# Fitting a nanobody to an Aspergillus crystallin-domain protein

The surface covered by the binder was a patch of beta strands bearing aromatic and aliphatic side chains, bordered by loops rich in acidic residues. It belonged to a beta/gamma crystallin 'Greek key' domain-containing protein from Aspergillus, and the binder was a 114-residue nanobody.

Target sequence: MRLALSFAASALLVTLTAAAPQAQPAPKVTIYNKGEYKGEQVTFAAKGECKSIAPRIESISIPGKSDVWCQVFNNRECQGEGGRVIVDSVAQFSVEEVYPAVICNVFRD

Starting binder: QVQLVESGGGLVQAEGSLRLSCLVSGDVFSLSVLGWYRQAPGKQREFVARIFTDDKTKYADSVRGRFTISKDNSKKTLYLQMGSLQPEDTAVYYCRLWWFPLYWGQGTQVTVSS

Nothing was measured in a laboratory: all structures and outcomes were computed predictions. Numbering runs sequentially along each chain and follows no antibody scheme.

At the start, the binder's CDR3 loop lay against target Trp69, Gln71 and their neighbors, while CDR1 met the strand carrying target Arg84 and Val85. All three CDRs touched target Phe107, and CDR2 formed salt bridges with target Asp67 and Asp109. Each round mutated the current lead, meaning the best binder so far, and was judged against it.

## Round 1: Leu31Phe and Phe52Trp

For Leu31Phe with Phe52Trp, the predicted binding verdict was unfavorable. In CDR1, Phe31 kept leucine's packing against target Arg84 and its backbone hydrogen bond to Val85. In CDR2, Trp52 covered target Val87 and Phe107 as phenylalanine had. The larger side chains found no new partners, but the contacts did not explain the decline. The starting design remained the current lead.

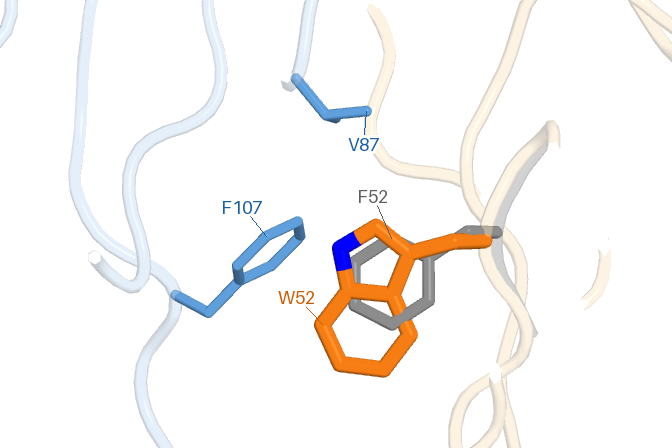
Binder Phe52Trp beside target Val87 and Phe107, with the old side chain gray, the new one orange and target residues blue. In every panel, a dashed line is a polar contact in that particular model; the description keeps to bonds found in a majority of the models.

## Round 2: Leu31Trp and Trp98Gln

With Leu31Trp and Trp98Gln, the complex was predicted to form far less readily. Binder Trp98, in CDR3, had rested against target Trp69 and Phe107, and the variant could not be placed reliably. Polar glutamine was probably a poor partner for those rings, although extra bulk at binder position 31 may also have mattered. Both mutations were dropped.

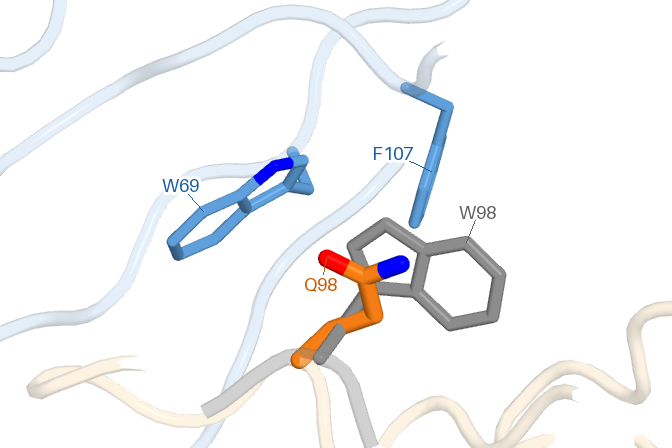
Binder Trp98Gln beside target Trp69 and Phe107.

## Round 3: Leu31Ile and Phe100Met

Once Leu31Ile and Phe100Met were introduced, the nanobody became a weaker predicted binder. Its Ile31 reproduced leucine's contacts. In CDR3, Met100 retained the backbone hydrogen bond to target Gln71 and the packing against Ile103, but exchanged target Phe73 for Trp69. A flexible chain may have fitted less well than the ring, though neither mutation was tested alone. Neither was kept.

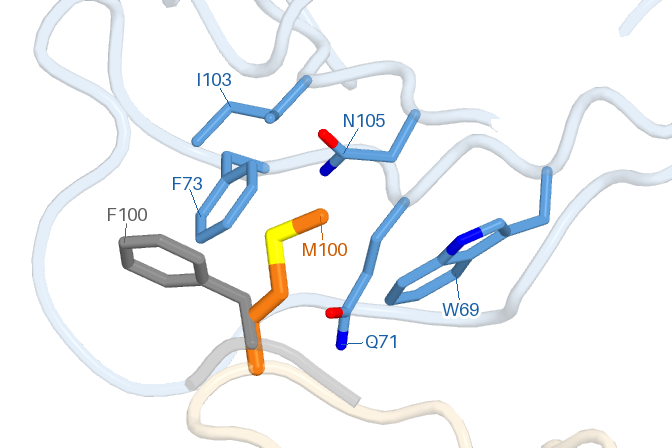
Binder Phe100Met among target Trp69, Gln71, Phe73 and Ile103.

## Round 4: Val33Ile and Arg50Ser

The computed binding outlook for Val33Ile with Arg50Ser was strongly negative. In CDR1, Ile33 reached target Trp69, Val85 and Val87 in addition to Phe107. In CDR2, Ser50 still touched target Phe107, but arginine's salt bridge to target Asp109 vanished, as did the one from binder Lys58. Added hydrophobic contact apparently could not offset the lost charge pairing, and the current lead stood.

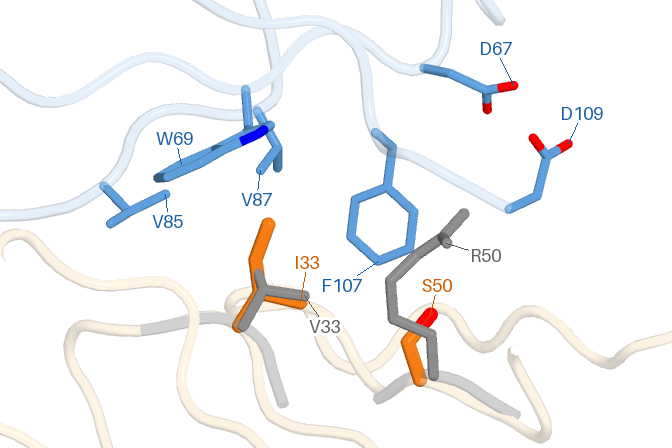
Binder Val33Ile and Arg50Ser near target Trp69, Val85, Phe107 and Asp109.

## Round 5: Trp98Asn and Leu102Pro

The prediction for Trp98Asn with Leu102Pro was reduced binding. Both original CDR3 residues had leaned on target Trp69. The short Asn98 reached only target Phe107, and binder Pro102 made no lasting contact. Uncovering the target's tryptophan was a plausible cost, and the pair was discarded.

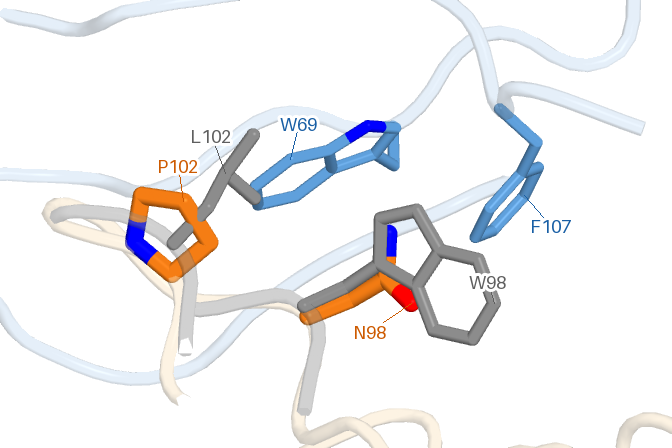
Binder Trp98Asn and Leu102Pro with target Trp69 and Phe107.

## Round 6: Phe52Tyr and Lys56Arg

Phe52Tyr with Lys56Arg appeared to leave predicted affinity higher. Binder Tyr52 preserved the ring's packing against target Val87 and Phe107. Also in CDR2, Lys56 had lacked a steady partner, whereas Arg56 formed a salt bridge with target Asp88. Arginine's reach and broad charged tip offered the likeliest explanation, although the tyrosine may have contributed. This variant became the current lead.

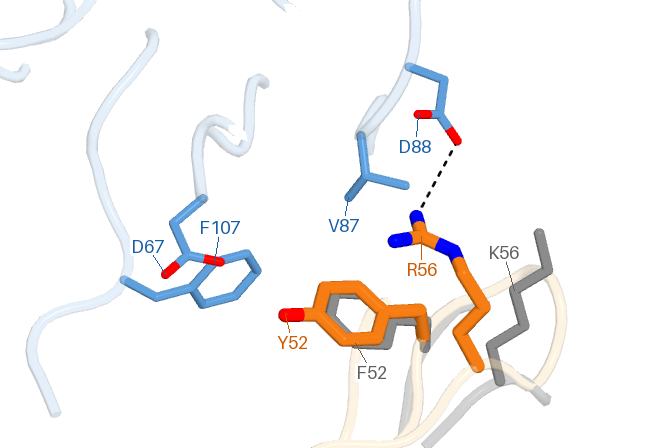
Binder Phe52Tyr and Lys56Arg with target Val87, Asp88 and Phe107.

## Round 7: Val33Ile and Arg50Met

For Val33Ile with Arg50Met, the modelled binding verdict was unfavorable. Binder Ile33 gained target Val85, and binder Met50 stayed against target Phe107. Methionine can mimic arginine's hydrocarbon stem but not its charge, and target Asp109 again lost its bridges to binder positions 50 and 58. This suggested that the charge mattered, though Val33Ile was present here as in round 4. Neither mutation was retained.

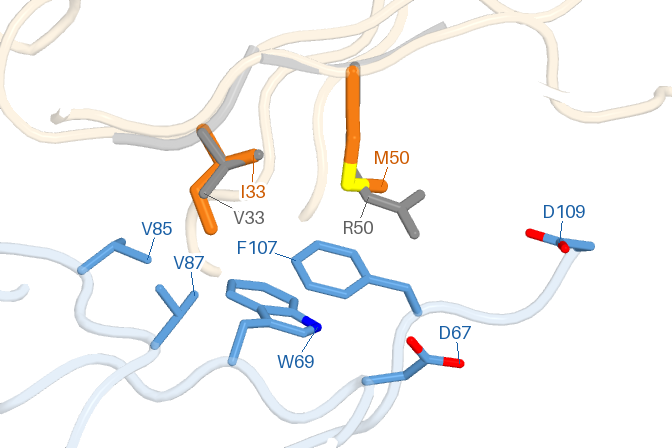
Binder Val33Ile and Arg50Met near target Val85, Phe107 and Asp109.

## Round 8: Tyr52Phe, Trp99Phe and Phe100Pro

After Tyr52Phe, Trp99Phe and Phe100Pro, the complex was expected to form much less readily. No dependable arrangement emerged. In the current lead, Trp99 lay across target Gln71, Glu81, Gly83 and Val85 and hydrogen-bonded to Glu81. Phenylalanine lacks tryptophan's ring NH, and proline might have disrupted the backbone bond from binder position 100 to target Gln71. All three mutations were rejected.

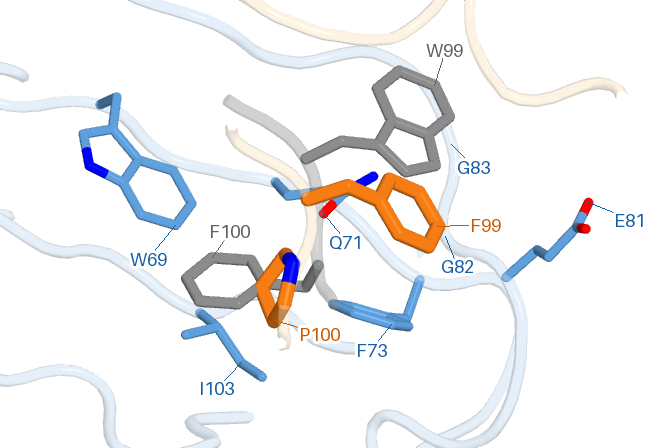
Binder Trp99Phe and Phe100Pro among target Trp69, Gln71, Glu81 and Ile103.

## Round 9: Tyr52Leu and Phe100Asp

With Tyr52Leu and Phe100Asp in place, the nanobody became a weaker binder in the prediction. Its Leu52 held target Phe107 but lost Val87. Its Asp100 kept only the backbone bond to target Gln71, and its Leu102 slipped off target Trp69. Thinner packing at both sites probably contributed, and the current lead was unchanged.

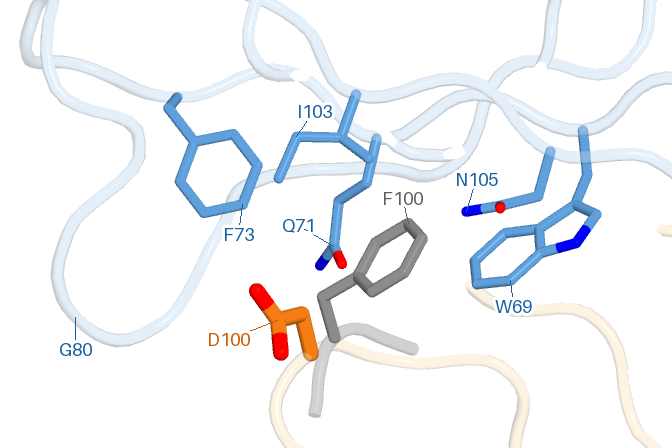
Binder Phe100Asp near target Trp69, Gln71 and Ile103.

## Round 10: Trp98Asn and Phe100Ala

The predicted binding outlook for Trp98Asn with Phe100Ala was very poor. These mutations removed two CDR3 rings that together had covered target Trp69, Gln71, Ile103 and Phe107. Small replacements presumably left too little surface to seat the loop, but the variant's position was too uncertain to show this. It was set aside.

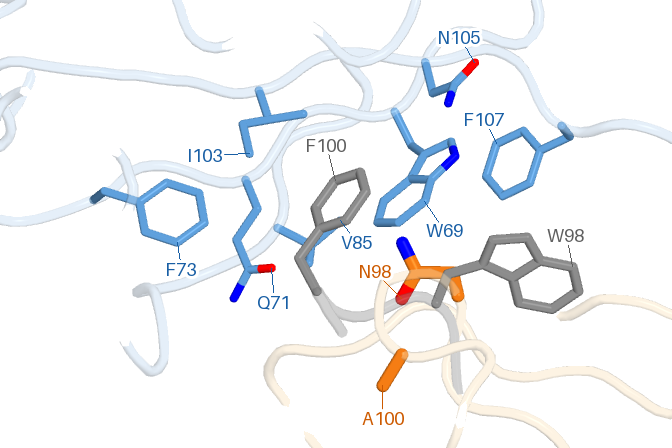
Binder Trp98Asn and Phe100Ala, laid onto the earlier design's pose, with target Trp69, Gln71, Ile103 and Phe107.

## Round 11: Trp98Gly and Phe100Tyr

Trp98Gly with Phe100Tyr was predicted to reduce binding sharply. Again the binder had no reliable placement. Tyrosine conserved the ring at its position 100, so suspicion fell mainly on glycine, which removed the side chain facing target Trp69 and Phe107 and could have loosened CDR3. Neither mutation went forward.

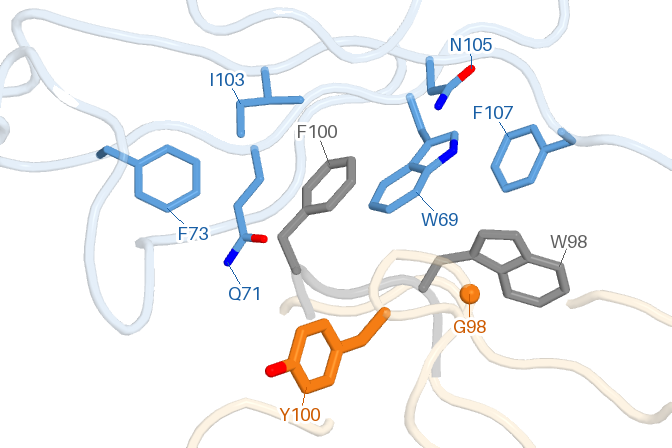
Binder Trp98Gly and Phe100Tyr, overlaid on the earlier design's pose, with target Trp69, Gln71, Ile103 and Phe107.

## Round 12: Ser32Ala, Trp98Tyr and Leu102Gly

Together, Ser32Ala, Trp98Tyr and Leu102Gly seemed to leave computed affinity higher. Binder Tyr98 touched both target Trp69 and Phe107, suggesting that a single ring sufficed. In CDR1, Ala32 only grazed target Val85, as serine had, while binder Gly102 gave up leucine's contact with target Trp69. The contacts did not explain the gain. All three mutations entered the current lead.

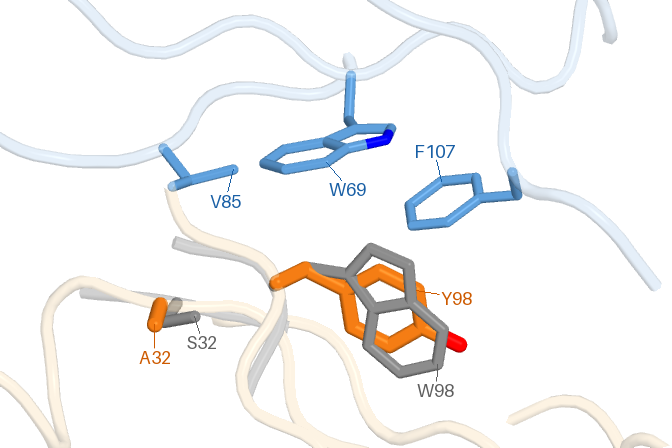
Binder Trp98Tyr and Ser32Ala with target Trp69, Val85 and Phe107.

## Round 13: Tyr98Phe and Phe100Asn

For Tyr98Phe with Phe100Asn, the predicted binding verdict was favorable. Binder Phe98 stayed against target Trp69 and Phe107. Binder Asn100 surrendered packing with target Trp69, Gln71 and Asn105, but kept Ile103 and supplemented the backbone bond to Gln71 with a side-chain hydrogen bond. Amides pair well because each can both donate and accept.

Elsewhere, binder Arg50 gained a salt bridge to target Asp67. The new polar contacts may have outweighed the lost packing, and both mutations were carried forward.

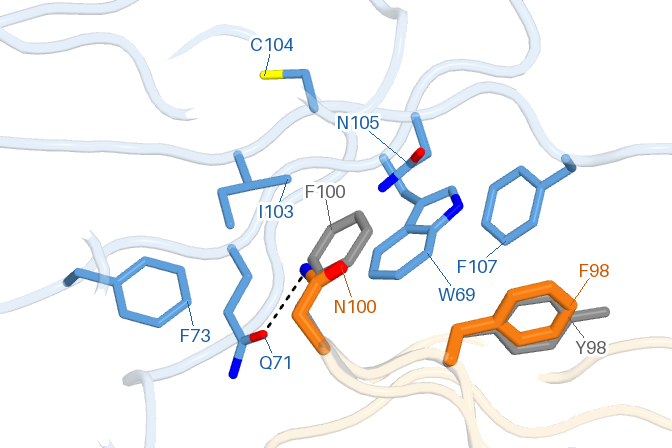
Binder Phe100Asn and Tyr98Phe with target Trp69, Gln71, Ile103 and Phe107.

## Round 14: Ala32Ser, Phe98Glu and Asn100Phe

With Ala32Ser, Phe98Glu and Asn100Phe, the complex was predicted to form far less readily. Binder Ser32 still only brushed target Val85. Binder Glu98 remained against target Trp69 and Phe107, where burying a charge was probably costly, and the restored Phe100 lacked the side-chain bond to target Gln71. Binder Arg50 also lost target Asp67, while binder Arg96 approached the similarly charged target Arg108. The current lead was retained.

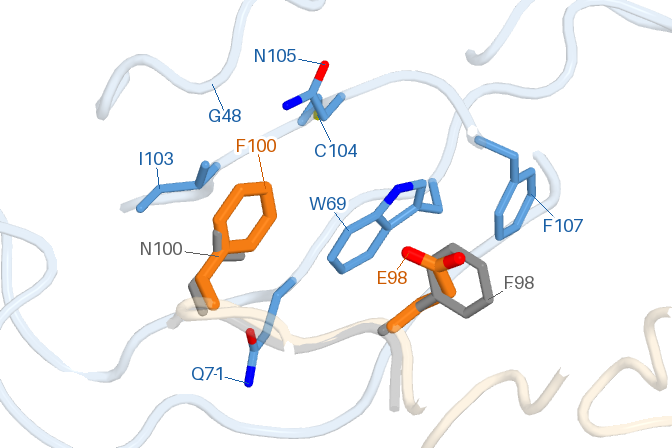
Binder Asn100Phe and Phe98Glu with target Trp69, Gln71, Ile103 and Phe107.

## Round 15: Leu31Tyr, Arg56Tyr and Asn100Asp

Once it carried Leu31Tyr, Arg56Tyr and Asn100Asp, the nanobody became a much weaker predicted binder. Its placement was uncertain, leaving only the old contacts as clues. The mutations enlarged the residue beside target Arg84, removed the charge paired with target Asp88, and turned the amide facing target Gln71 into a carboxylate that cannot donate hydrogen bonds. Any could have contributed, and none was kept.

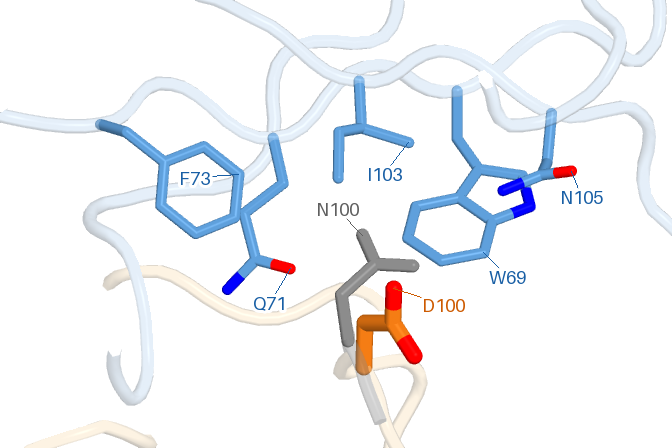
Binder Asn100Asp near target Gln71, Ile103 and Asn105.

## Round 16: Ala32Val, Arg50Tyr and Phe98Tyr

The modelled binding outlook for Ala32Val, Arg50Tyr and Phe98Tyr was strongly negative. Contacts at binder positions 32 and 98 were unchanged. Binder Tyr50 lay against target Phe107 and hydrogen-bonded to its backbone, but forfeited the bridges to target Asp67 and Asp109. Binder Lys58 lost target Asp109 too. Lost charge pairing was again the likely cause, this time without Val33Ile, and the variant was dropped.

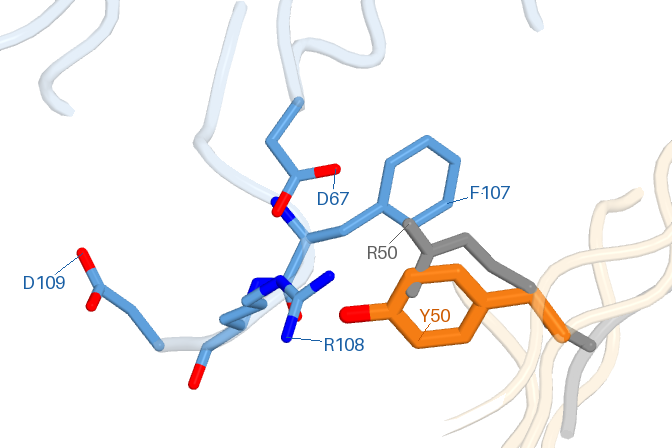
Binder Arg50Tyr with target Asp67, Phe107, Arg108 and Asp109.

## Round 17: Arg50Gln, Tyr52Arg and Phe98Met

The prediction for Arg50Gln, Tyr52Arg and Phe98Met was greatly reduced binding. No trustworthy complex was obtained. The binder had lost the arginine serving target Asp67 and Asp109, gained a charge where a ring had covered target Val87, and lost the ring facing target Trp69 and Phe107. These possible costs could not be separated, and the current lead stood.

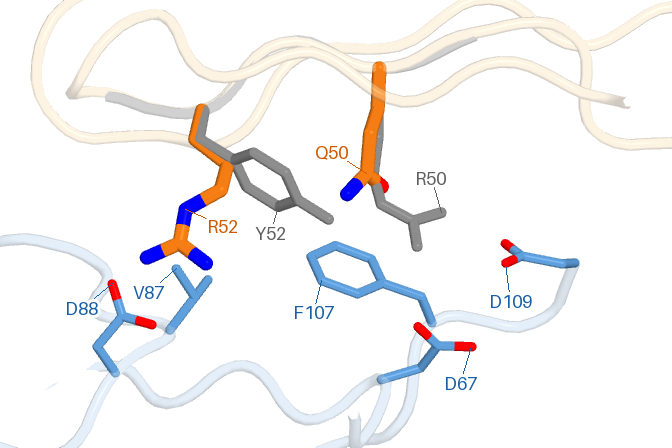
Binder Arg50Gln and Tyr52Arg, laid onto the earlier design's pose, with target Asp67, Val87, Phe107 and Asp109.

## The final design

The best design came from round 13, and its predicted binding was far better than at the start, with a confidently modelled interface. It carried Ser32Ala, Phe52Tyr, Lys56Arg, Trp98Phe, Phe100Asn and Leu102Gly.

Final binder: QVQLVESGGGLVQAEGSLRLSCLVSGDVFSLAVLGWYRQAPGKQREFVARIYTDDRTKYADSVRGRFTISKDNSKKTLYLQMGSLQPEDTAVYYCRLFWNPGYWGQGTQVTVSS

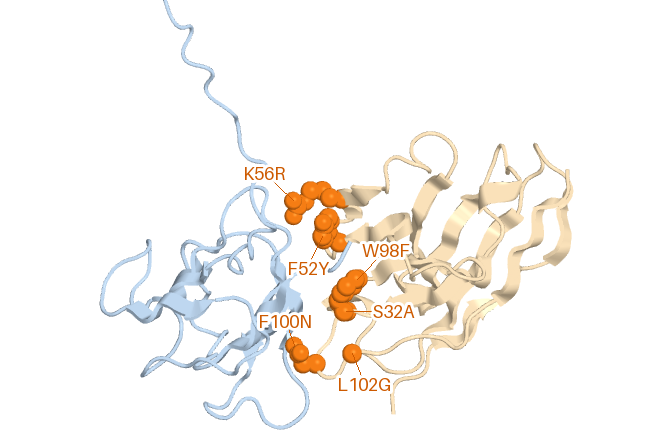
The final complex, with the target pale blue, the binder pale orange and side chains that differ from the start as orange spheres.

## What this target wants from a binder

The predictions favored an aromatic center with positive charges beside it, although mutations always came in groups, so individual preferences remained inferences. Binder position 98 was best served by a ring against target Trp69 and Phe107, with phenylalanine in the best design. Tyrosine or phenylalanine at binder position 52 covered target Val87 and Phe107.

Along the acidic loops, the favored binder paired Arg50 and Lys58 with target Asp67 and Asp109, and its Arg56 with target Asp88. On the strands, it kept Leu31 bonded to the backbone of target Val85 and Trp99 packed against target Gln71 and Val85. Its Asn100 engaged target Gln71 through both backbone and amide, while its positions 32 and 102 could be small.

The predictions disfavored designs that neutralized binder position 50, removed the ring at 98, put aspartate, proline or alanine at 100, or placed an aromatic residue at 31. Extra packing brought no predicted benefit when it came with the loss of the salt bridges to target Asp109.